Designing a minibinder against RNase H1 from Hacavirus

Target sequence: MTYLVLKTDASVRYGEIIGLGYALERVNEDGTQEEVLFKECEETTLNDTSDEQRVINEAEYLAIVYGVRRTLDEIRDDESLEIRCDNNEVVRAVQGQRTVGTFEAQSVHQLLSDVDWRIERMSRRFNSVADSLSKQASRDKVR

Starting binder sequence: DLERVEIRIGRTENVIKALIESIEKMIKDPEGYSDSEFQNAVNILKEEIEKLISLLKEEKRLQ

The predicted pose of the binder on its target:
């Protein structure tokens, strides 16, 4: 039996350029990695850039939504999903304990309605792959 | 294979349905959502529709 681990992060450059990073791995019950399914990044922009913390949180929500959409391409019927993100406010909001970025948090629940899933906070030190992917996506736009 | 493509079609259809429901909520309560949230939902819906079209073409090719 295996489960999936989705790691996400986001970066914001110049207040408006958003890099989304998301990586998925299949993990054996004993915690060993069975397979890396994807490491992807995506670039986008936000229209409402008046509050830096809100922009950062919105970007992190989007990284989770995009990662979840890609996870649905790979997940098996008998697998559960663990989402890992280093932003406590985002984790709590997606868990249903706070309302931040209401569309995106609602979308995660709707997208995963048939999936056994949870979200946990992960230290930034352990989220280096997703962080690097998000920074790669945002840097390509600086030109 | 054909079975895998059909599973992905079903999941993509469910994602599209969920996004339409979210957009309907935004239309009914426009002050409760930002322009960015609406744009994100529409952009993602477009991407999922394009994915569905691609999957339907692949299903036909495998039949």
């Amino acid at each position: 039996m295996t489960y999936l681990v989705l790691k996400t992060d986001a970066s914001v450059r110049y207040g408006e350029i958003i890099g989304l990073g998301y990586a998925l791995e299949r993990v054996n019950e004993d915690g060993t990695q069975e397979e890396v399914l994807f490491k992807e990044c995506e670039e986008t922009t936000l229209n409402d850039t008046s509050d830096e913390q809100r922009v950062i949180n919105e970007a992190e929500y989007l990284a989770i939504v995009y990662g979840v959409r890609r996870t649905l391409d790979e997940i098996r019927d008998d697998e559960s999903l663990e989402i890992r993100c280093d932003n406590n406010e985002v984790v709590r909001a997606v868990q249903g304990q706070r309302t931040v970025g209401t569309f995106e948090a609602q979308s995660v629940h709707q997208l995963l309605s048939d999936v056994d899933w949870r979200i946990e906070r992960m230290s930034r030190r352990f989220n280096s792959v997703a962080d690097s992917l998000s920074k790669q996506a945002s840097r390509d736009k600086v030109r | 294979d054909l079975e895998r493509v059909e599973i992905r079609i079903g999941r993509t259809e469910n994602v599209i349905k969920a996004l339409i429901e979210s957009i309907e909520k935004m239309i009914k309560d426009p002050e409760g959502y930002s322009d960015s949230e609406f744009q994100n939902a529409v952009n993602i819906l477009k991407e999922e529709i394009e994915k569905l079209i691609s999957l339907l073409k692949e299903e036909k090719r495998l039949q």

All structures and effects described here come from comparing computed predictions, not from measurement.

1. The first substitution is S22→V, in helix 1 of the binder, where serine rests against target F103 and hydrogen-bonds to target Q110. The variant is expected to be a much stronger binder and becomes the parent, the design on which further substitutions are made. Valine packs against target F103, Q106 and Q110, and binder A18 gains contact with target Q110 and L111, although binder R8 and R11 lose some contacts. A small nonpolar side chain probably fills this site better than a hydroxyl.

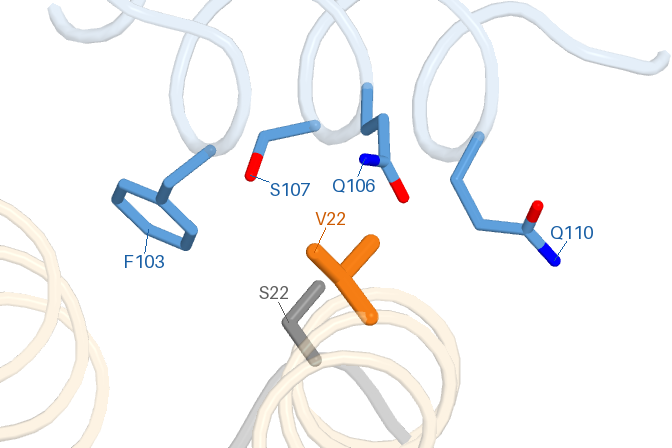
S22→V, with the old side chain in gray, the new one in orange, and target F103, Q106, S107 and Q110 in blue. These views use one predicted model apiece and draw its polar contacts as dashes; the text goes by what most predictions agree on, which may be fewer bonds.

2. V22→S + E37→S restores that serine and shortens a helix 2 glutamate that lies against target F103 and hydrogen-bonds to its backbone. The predicted effect is strongly negative. Binder S22 touches only target F103, and S37 hardly reaches the target. The lost contacts seem to outweigh any relief from removing a negative charge near target E104.

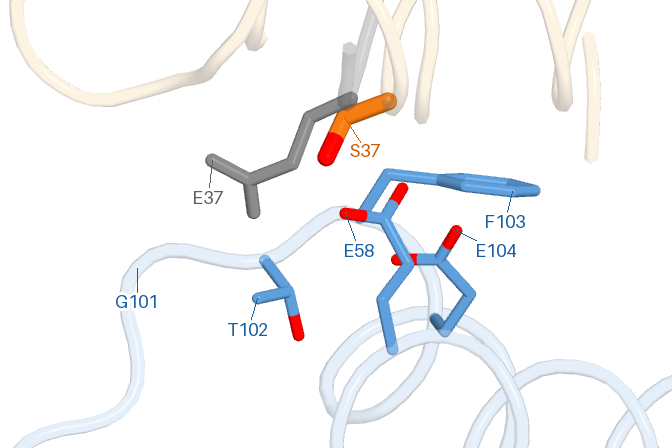
E37→S beside target E58, T102, F103 and E104.

3. E48→D shortens a helix 2 side chain that both packs and forms a salt bridge with target R69. It is computed to be highly unfavorable. Aspartate keeps the salt bridge but loses the packing, which suggests that charge alone is not enough here.

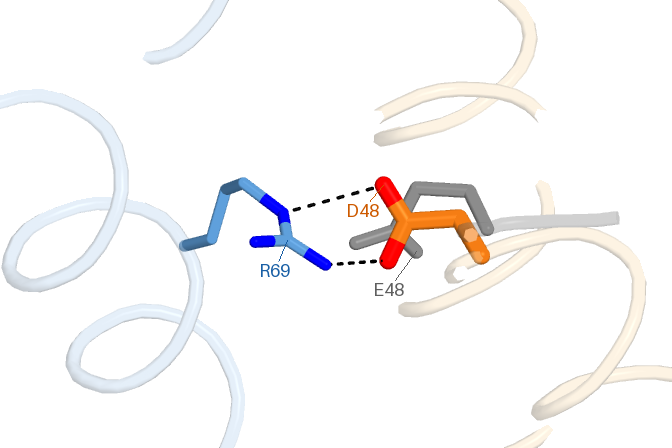
E48→D beside target R69.

4. In L19→H + S36→P, the helix 1 leucine contacts target F103, while the helix 2 serine only grazes target L46. A much weaker binder is expected. No reliable binding pose emerges, so any reason is conjecture: histidine brings polarity to a nonpolar contact, and proline restricts the backbone.

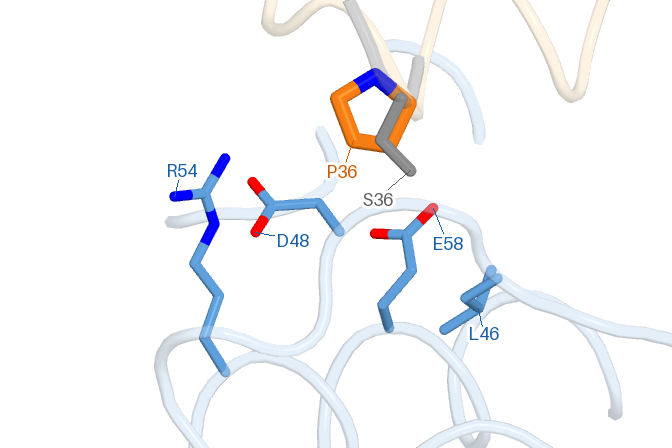
S36→P, overlaid on the parent's pose, near target L46, D48, R54 and E58.

5. E37→K + A41→G + E48→I alters two helix 2 contacts with target F103 and, at position 48, a salt bridge to target R69. The predicted effect is large and negative. The binder cannot be placed with confidence; the missing carboxylate at 48 and glycine's tendency to loosen helices are both plausible causes.

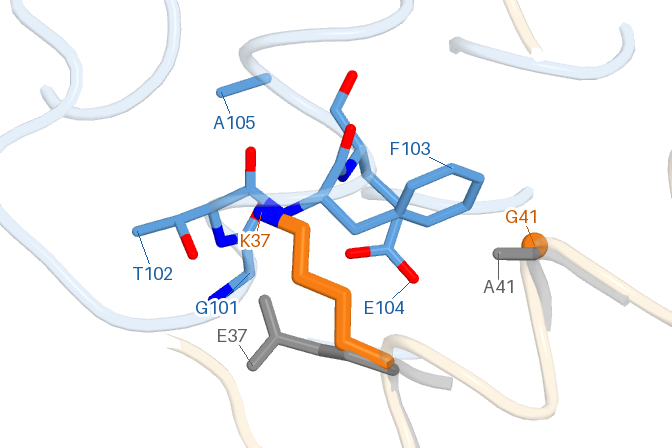
E37→K + A41→G, overlaid on the parent's pose, near target T102, F103 and E104.

6. V22→I + E37→D + E48→R enlarges one neighbor of target F103, shortens another, and reverses a charge paired with target R69. The combination is computed to be very unfavorable. Its pose is uncertain, though an arginine facing target R69 would probably be repelled.

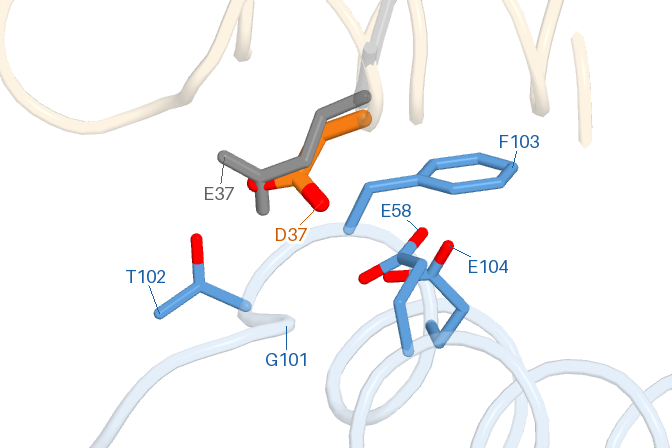
E37→D, overlaid on the parent's pose, near target E58, F103 and E104.

7. G32→L + Y33→W changes the binder's loop, where glycine has no steady contact and tyrosine hydrogen-bonds to target Q106. This variant is expected to bind much more weakly. Tryptophan spreads over target G101, T102, F103 and Q106 without that hydrogen bond, and binder A18 loses its packing with target L111. The larger ring may displace helix 1, or the loop may need glycine's flexibility.

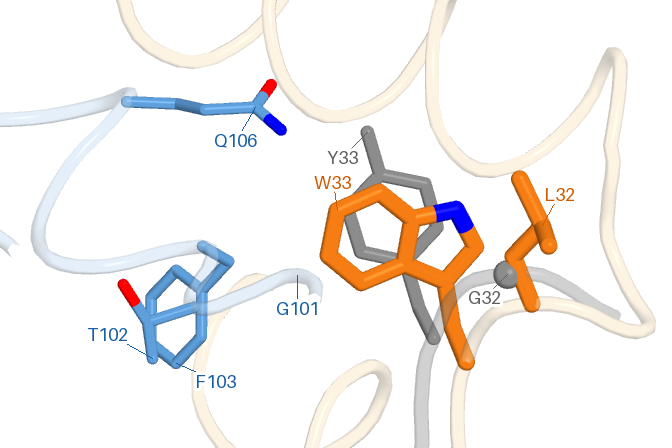
G32→L + Y33→W with target G101, T102, F103 and Q106.

8. Y33→H changes only the tyrosine that bonds to target Q106. The predicted effect is strongly negative. Histidine makes no lasting contact, and binder A18 and E21 lose contacts with target L111 and Q110, respectively. Tyrosine's reach and hydroxyl may help seat the neighboring helix.

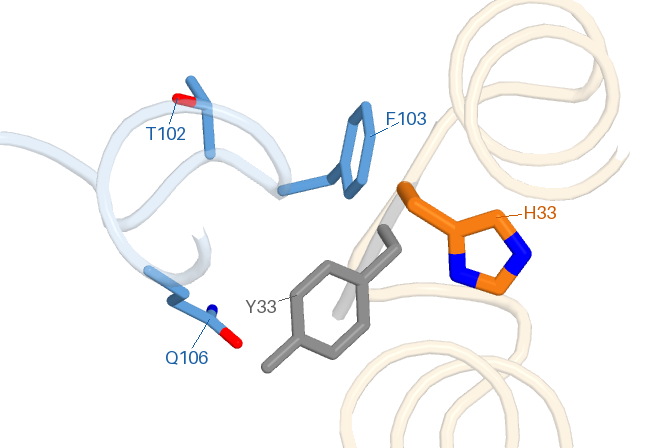
Y33→H beside target T102, F103 and Q106.

9. S34→T + E47→V replaces a loop serine that skims target R54 and a helix 2 glutamate that packs and hydrogen-bonds with target Y66 while forming a salt bridge to target R69. The pair is computed to be unfavorable. Threonine stays peripheral, and valine merely brushes target R69, so the loss of glutamate's interactions is the likelier cause.

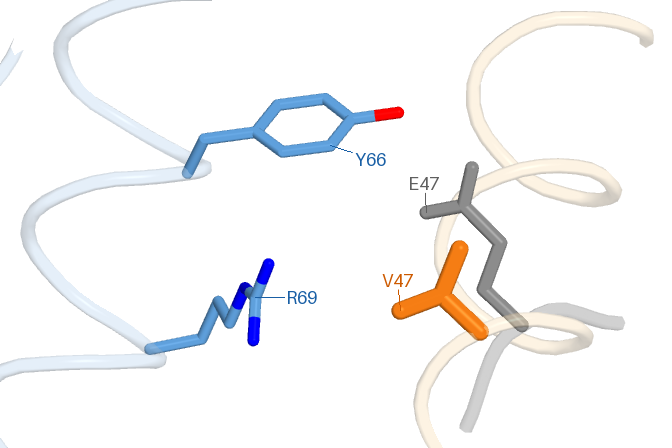
E47→V beside target Y66 and R69.

10. L19→T + E47→I replaces the leucine on target F103 and the same glutamate at target Y66 and R69. The result is expected to be a far weaker binder. Threonine has no steady contact, and isoleucine packs against target Y66 without either polar interaction. Both losses could contribute.

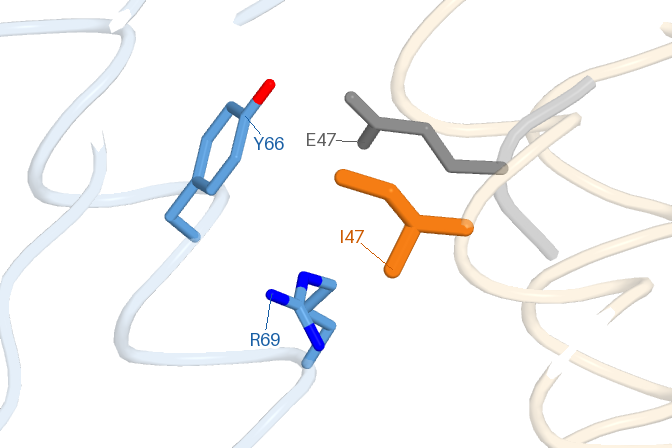
E47→I beside target Y66 and R69.

11. V15→A + L19→I changes helix 1 residues that touch target L111 and F103, respectively. The predicted effect is positive, and this variant becomes the parent. Isoleucine keeps the contact with target F103, while alanine scarcely reaches target L111. Binder R8 regains a salt bridge to target D73, and binder R11 a hydrogen bond to the backbone of target L72. The helix may settle better, but neither substitution can be credited alone.

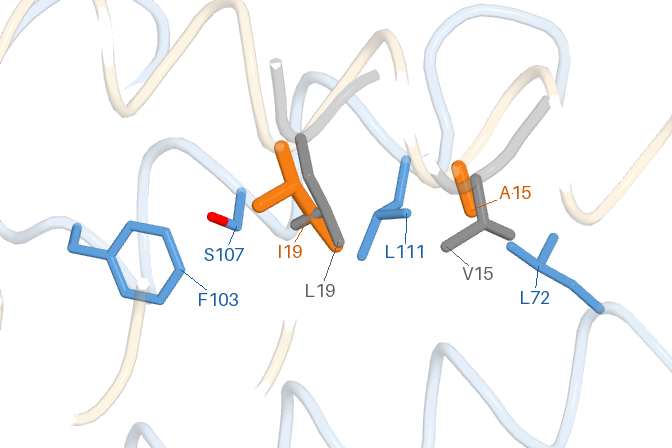
V15→A + L19→I with target L72, F103, S107 and L111.

12. E48→Q neutralizes the glutamate lying against target R69 while preserving its length. It is computed to be highly unfavorable, and no dependable pose is found. Together with variant 3, this suggests that position 48 needs both reach and negative charge.

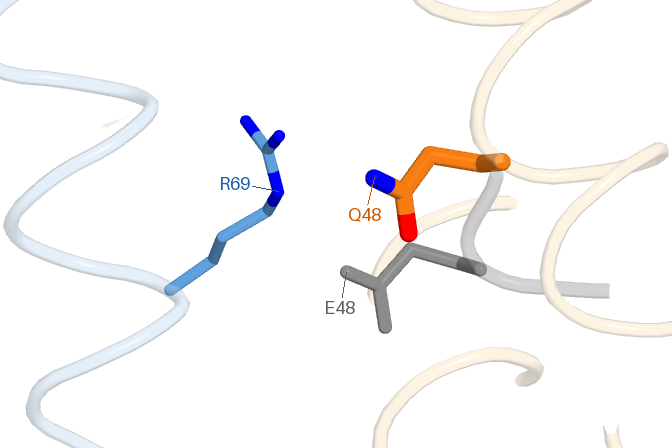
E48→Q beside target R69.

13. V22→I + E37→T + I44→L changes three binder residues around target F103; the helix 2 isoleucine also lies against target Y66 and R69. A much weaker binder is expected. With the pose unresolved, contacts offer no explanation, though even conservative changes of shape may disturb a close fit.

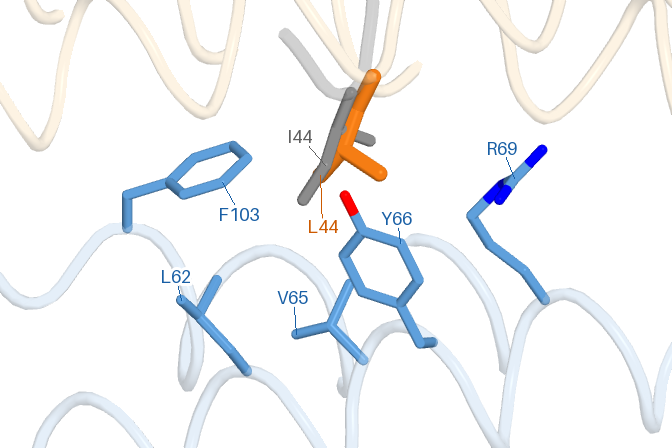
I44→L among target L62, V65, Y66, R69 and F103.

14. In A18→K + V22→S + D35→K, the helix 1 alanine touches target Q110 and L111, the valine touches target F103, Q106 and Q110, and the helix 2 aspartate has no steady partner. The predicted effect is strongly negative. Binder K18 keeps only target Q110, binder S22 keeps only target F103, and K35 stays free. Binder I19 also loses target F103, so thinner packing along helix 1 is a likely cause.

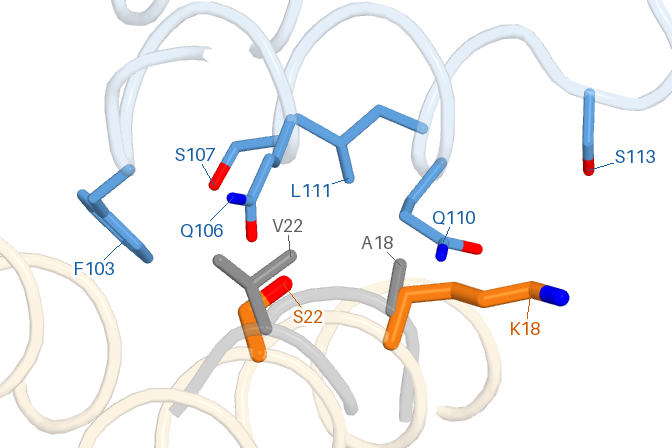
A18→K + V22→S with target F103, Q106, Q110 and L111.

15. R4→K + V22→S + E47→Q replaces a helix 1 arginine that grazes target E74, the same valine, and the glutamate at target Y66 and R69. The set is computed to be very unfavorable. Lysine has no steady contact, and serine touches target F103 and hydrogen-bonds to target Q110. Glutamine packs and hydrogen-bonds with both former partners, but these bonds apparently cannot make up for the lost valine packing and salt bridge together.

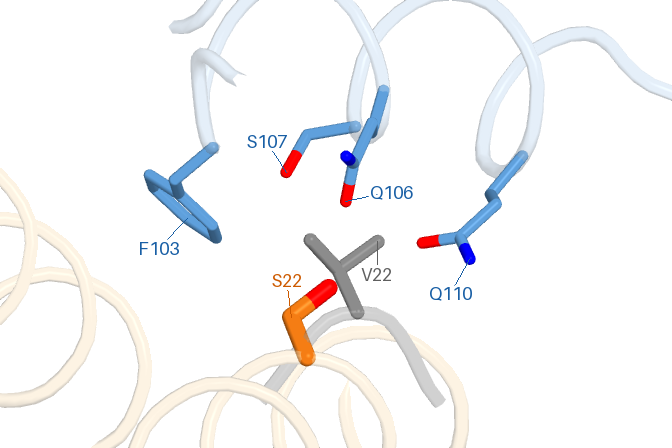
V22→S beside target F103, Q106, S107 and Q110.

16. R8→L + R11→K + E21→S lies wholly in helix 1. Binder R8 pairs with target D73, binder R11 pairs with target D77 and bonds to the backbone of target L72 and I75, and binder E21 lightly touches target Q110. The variant is expected to be a stronger binder and becomes the parent. Leucine packs against target D73, lysine keeps both backbone bonds, and serine hydrogen-bonds to target Q110. The two salt bridges thus appear dispensable, although the source of the gain is not isolated.

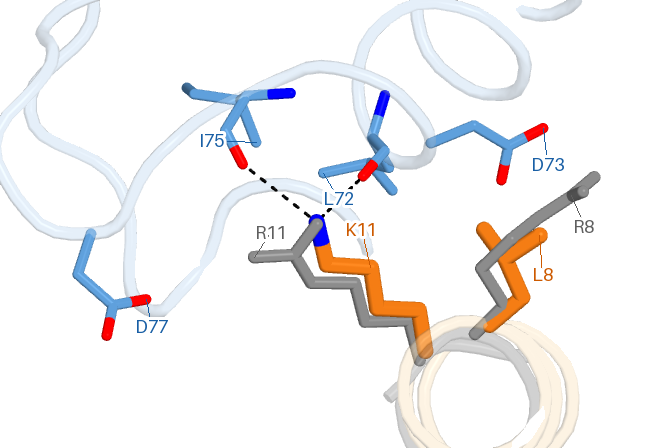
R8→L + R11→K with target L72, D73, I75 and D77.

17. K11→E + K25→R replaces two helix 1 lysines, the first bonded to the backbone of target L72 and I75, the second just reaching target Q106 and Q110. The predicted effect is large and negative. No trustworthy pose results, but glutamate cannot donate hydrogen bonds to backbone carbonyls and may be repelled by target D77.

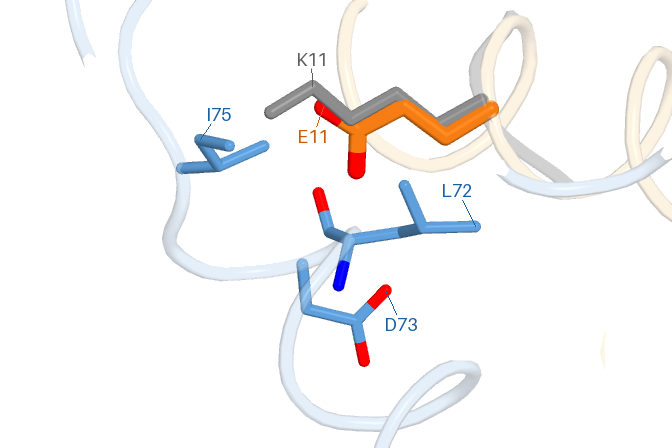
K11→E, overlaid on the parent's pose, near target L72, D73 and I75.

18. V22→Y + E48→D enlarges the residue against target F103, Q106 and Q110 and shortens a partner of target R69. This variant is expected to be a far weaker binder, and its placement is uncertain. Aspartate was already costly alone in variant 3, so crowding by tyrosine is possible but unproven.

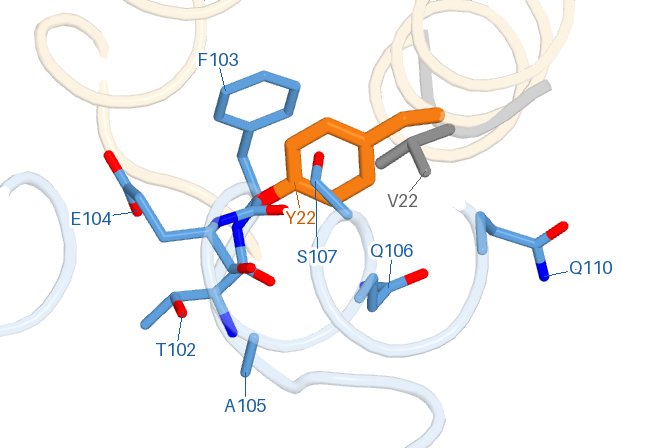
V22→Y, overlaid on the parent's pose, near target F103, Q106, S107 and Q110.

19. In I19→T + N40→S, the isoleucine now touches target F103 and L111, while the helix 2 asparagine hydrogen-bonds to target E58 and E104 and packs against target L62 and F103. The pair is computed to be highly unfavorable. Threonine loses steady contact, serine retains only target F103, and binder E48 stops packing against target R69. Both new side chains are probably too short to maintain the old contacts.

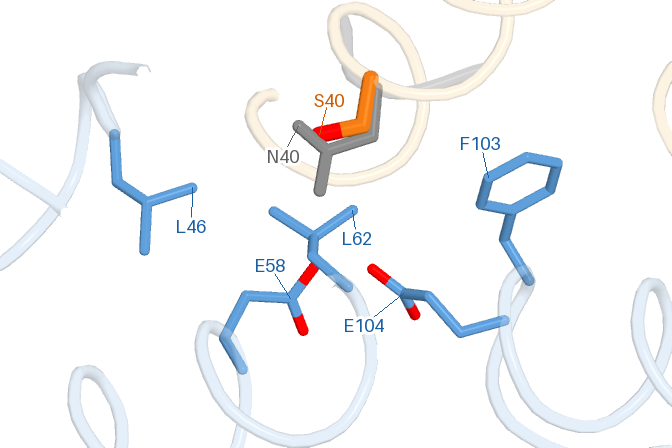
N40→S among target L46, E58, L62, F103 and E104.

The best design overall is variant 16, which carries R8→L + R11→K + V15→A + L19→I + E21→S + S22→V. It is expected to be a much stronger binder than the starting design, and its interface is predicted with confidence.

Final binder sequence: DLERVEILIGKTENAIKAIISVIEKMIKDPEGYSDSEFQNAVNILKEEIEKLISLLKEEKRLQ

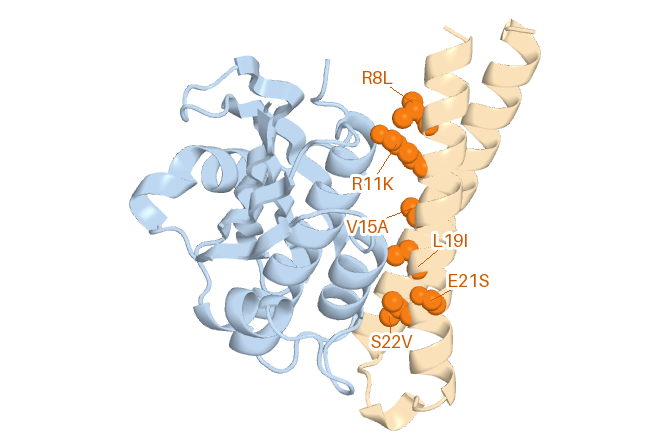
The final complex, with the target in pale blue, the binder in pale orange, and side chains that differ from the start as orange spheres.

The predictions favor a binder that surrounds target F103 with nonpolar side chains, here I19, V22, M26, A41 and I44, with binder A18 against target Q110 and L111. Valine in place of serine at 22 is the one gain traced to a single substitution. Position 19 accepts leucine or isoleucine, whereas variants with polar residues there fare poorly. Hydrogen bonds border this patch: binder Y33 to target Q106, binder E37 to the backbone of target F103, and binder N40 to target E58 and E104.

Opposite target R69, the predictions favor glutamate at binder position 48 and probably at 47. Near target L72 and I75, they favor a positively charged hydrogen-bond donor at position 11, and the best design pairs this with leucine at 8 and serine at 21. The clearest changes to avoid in the binder are shortening or neutralizing E48, putting histidine at 33, and returning to serine at 22. Larger residues at 22, an acid at 11, and replacements of E37, N40 or E47 also look unfavorable, though these appear only alongside other substitutions.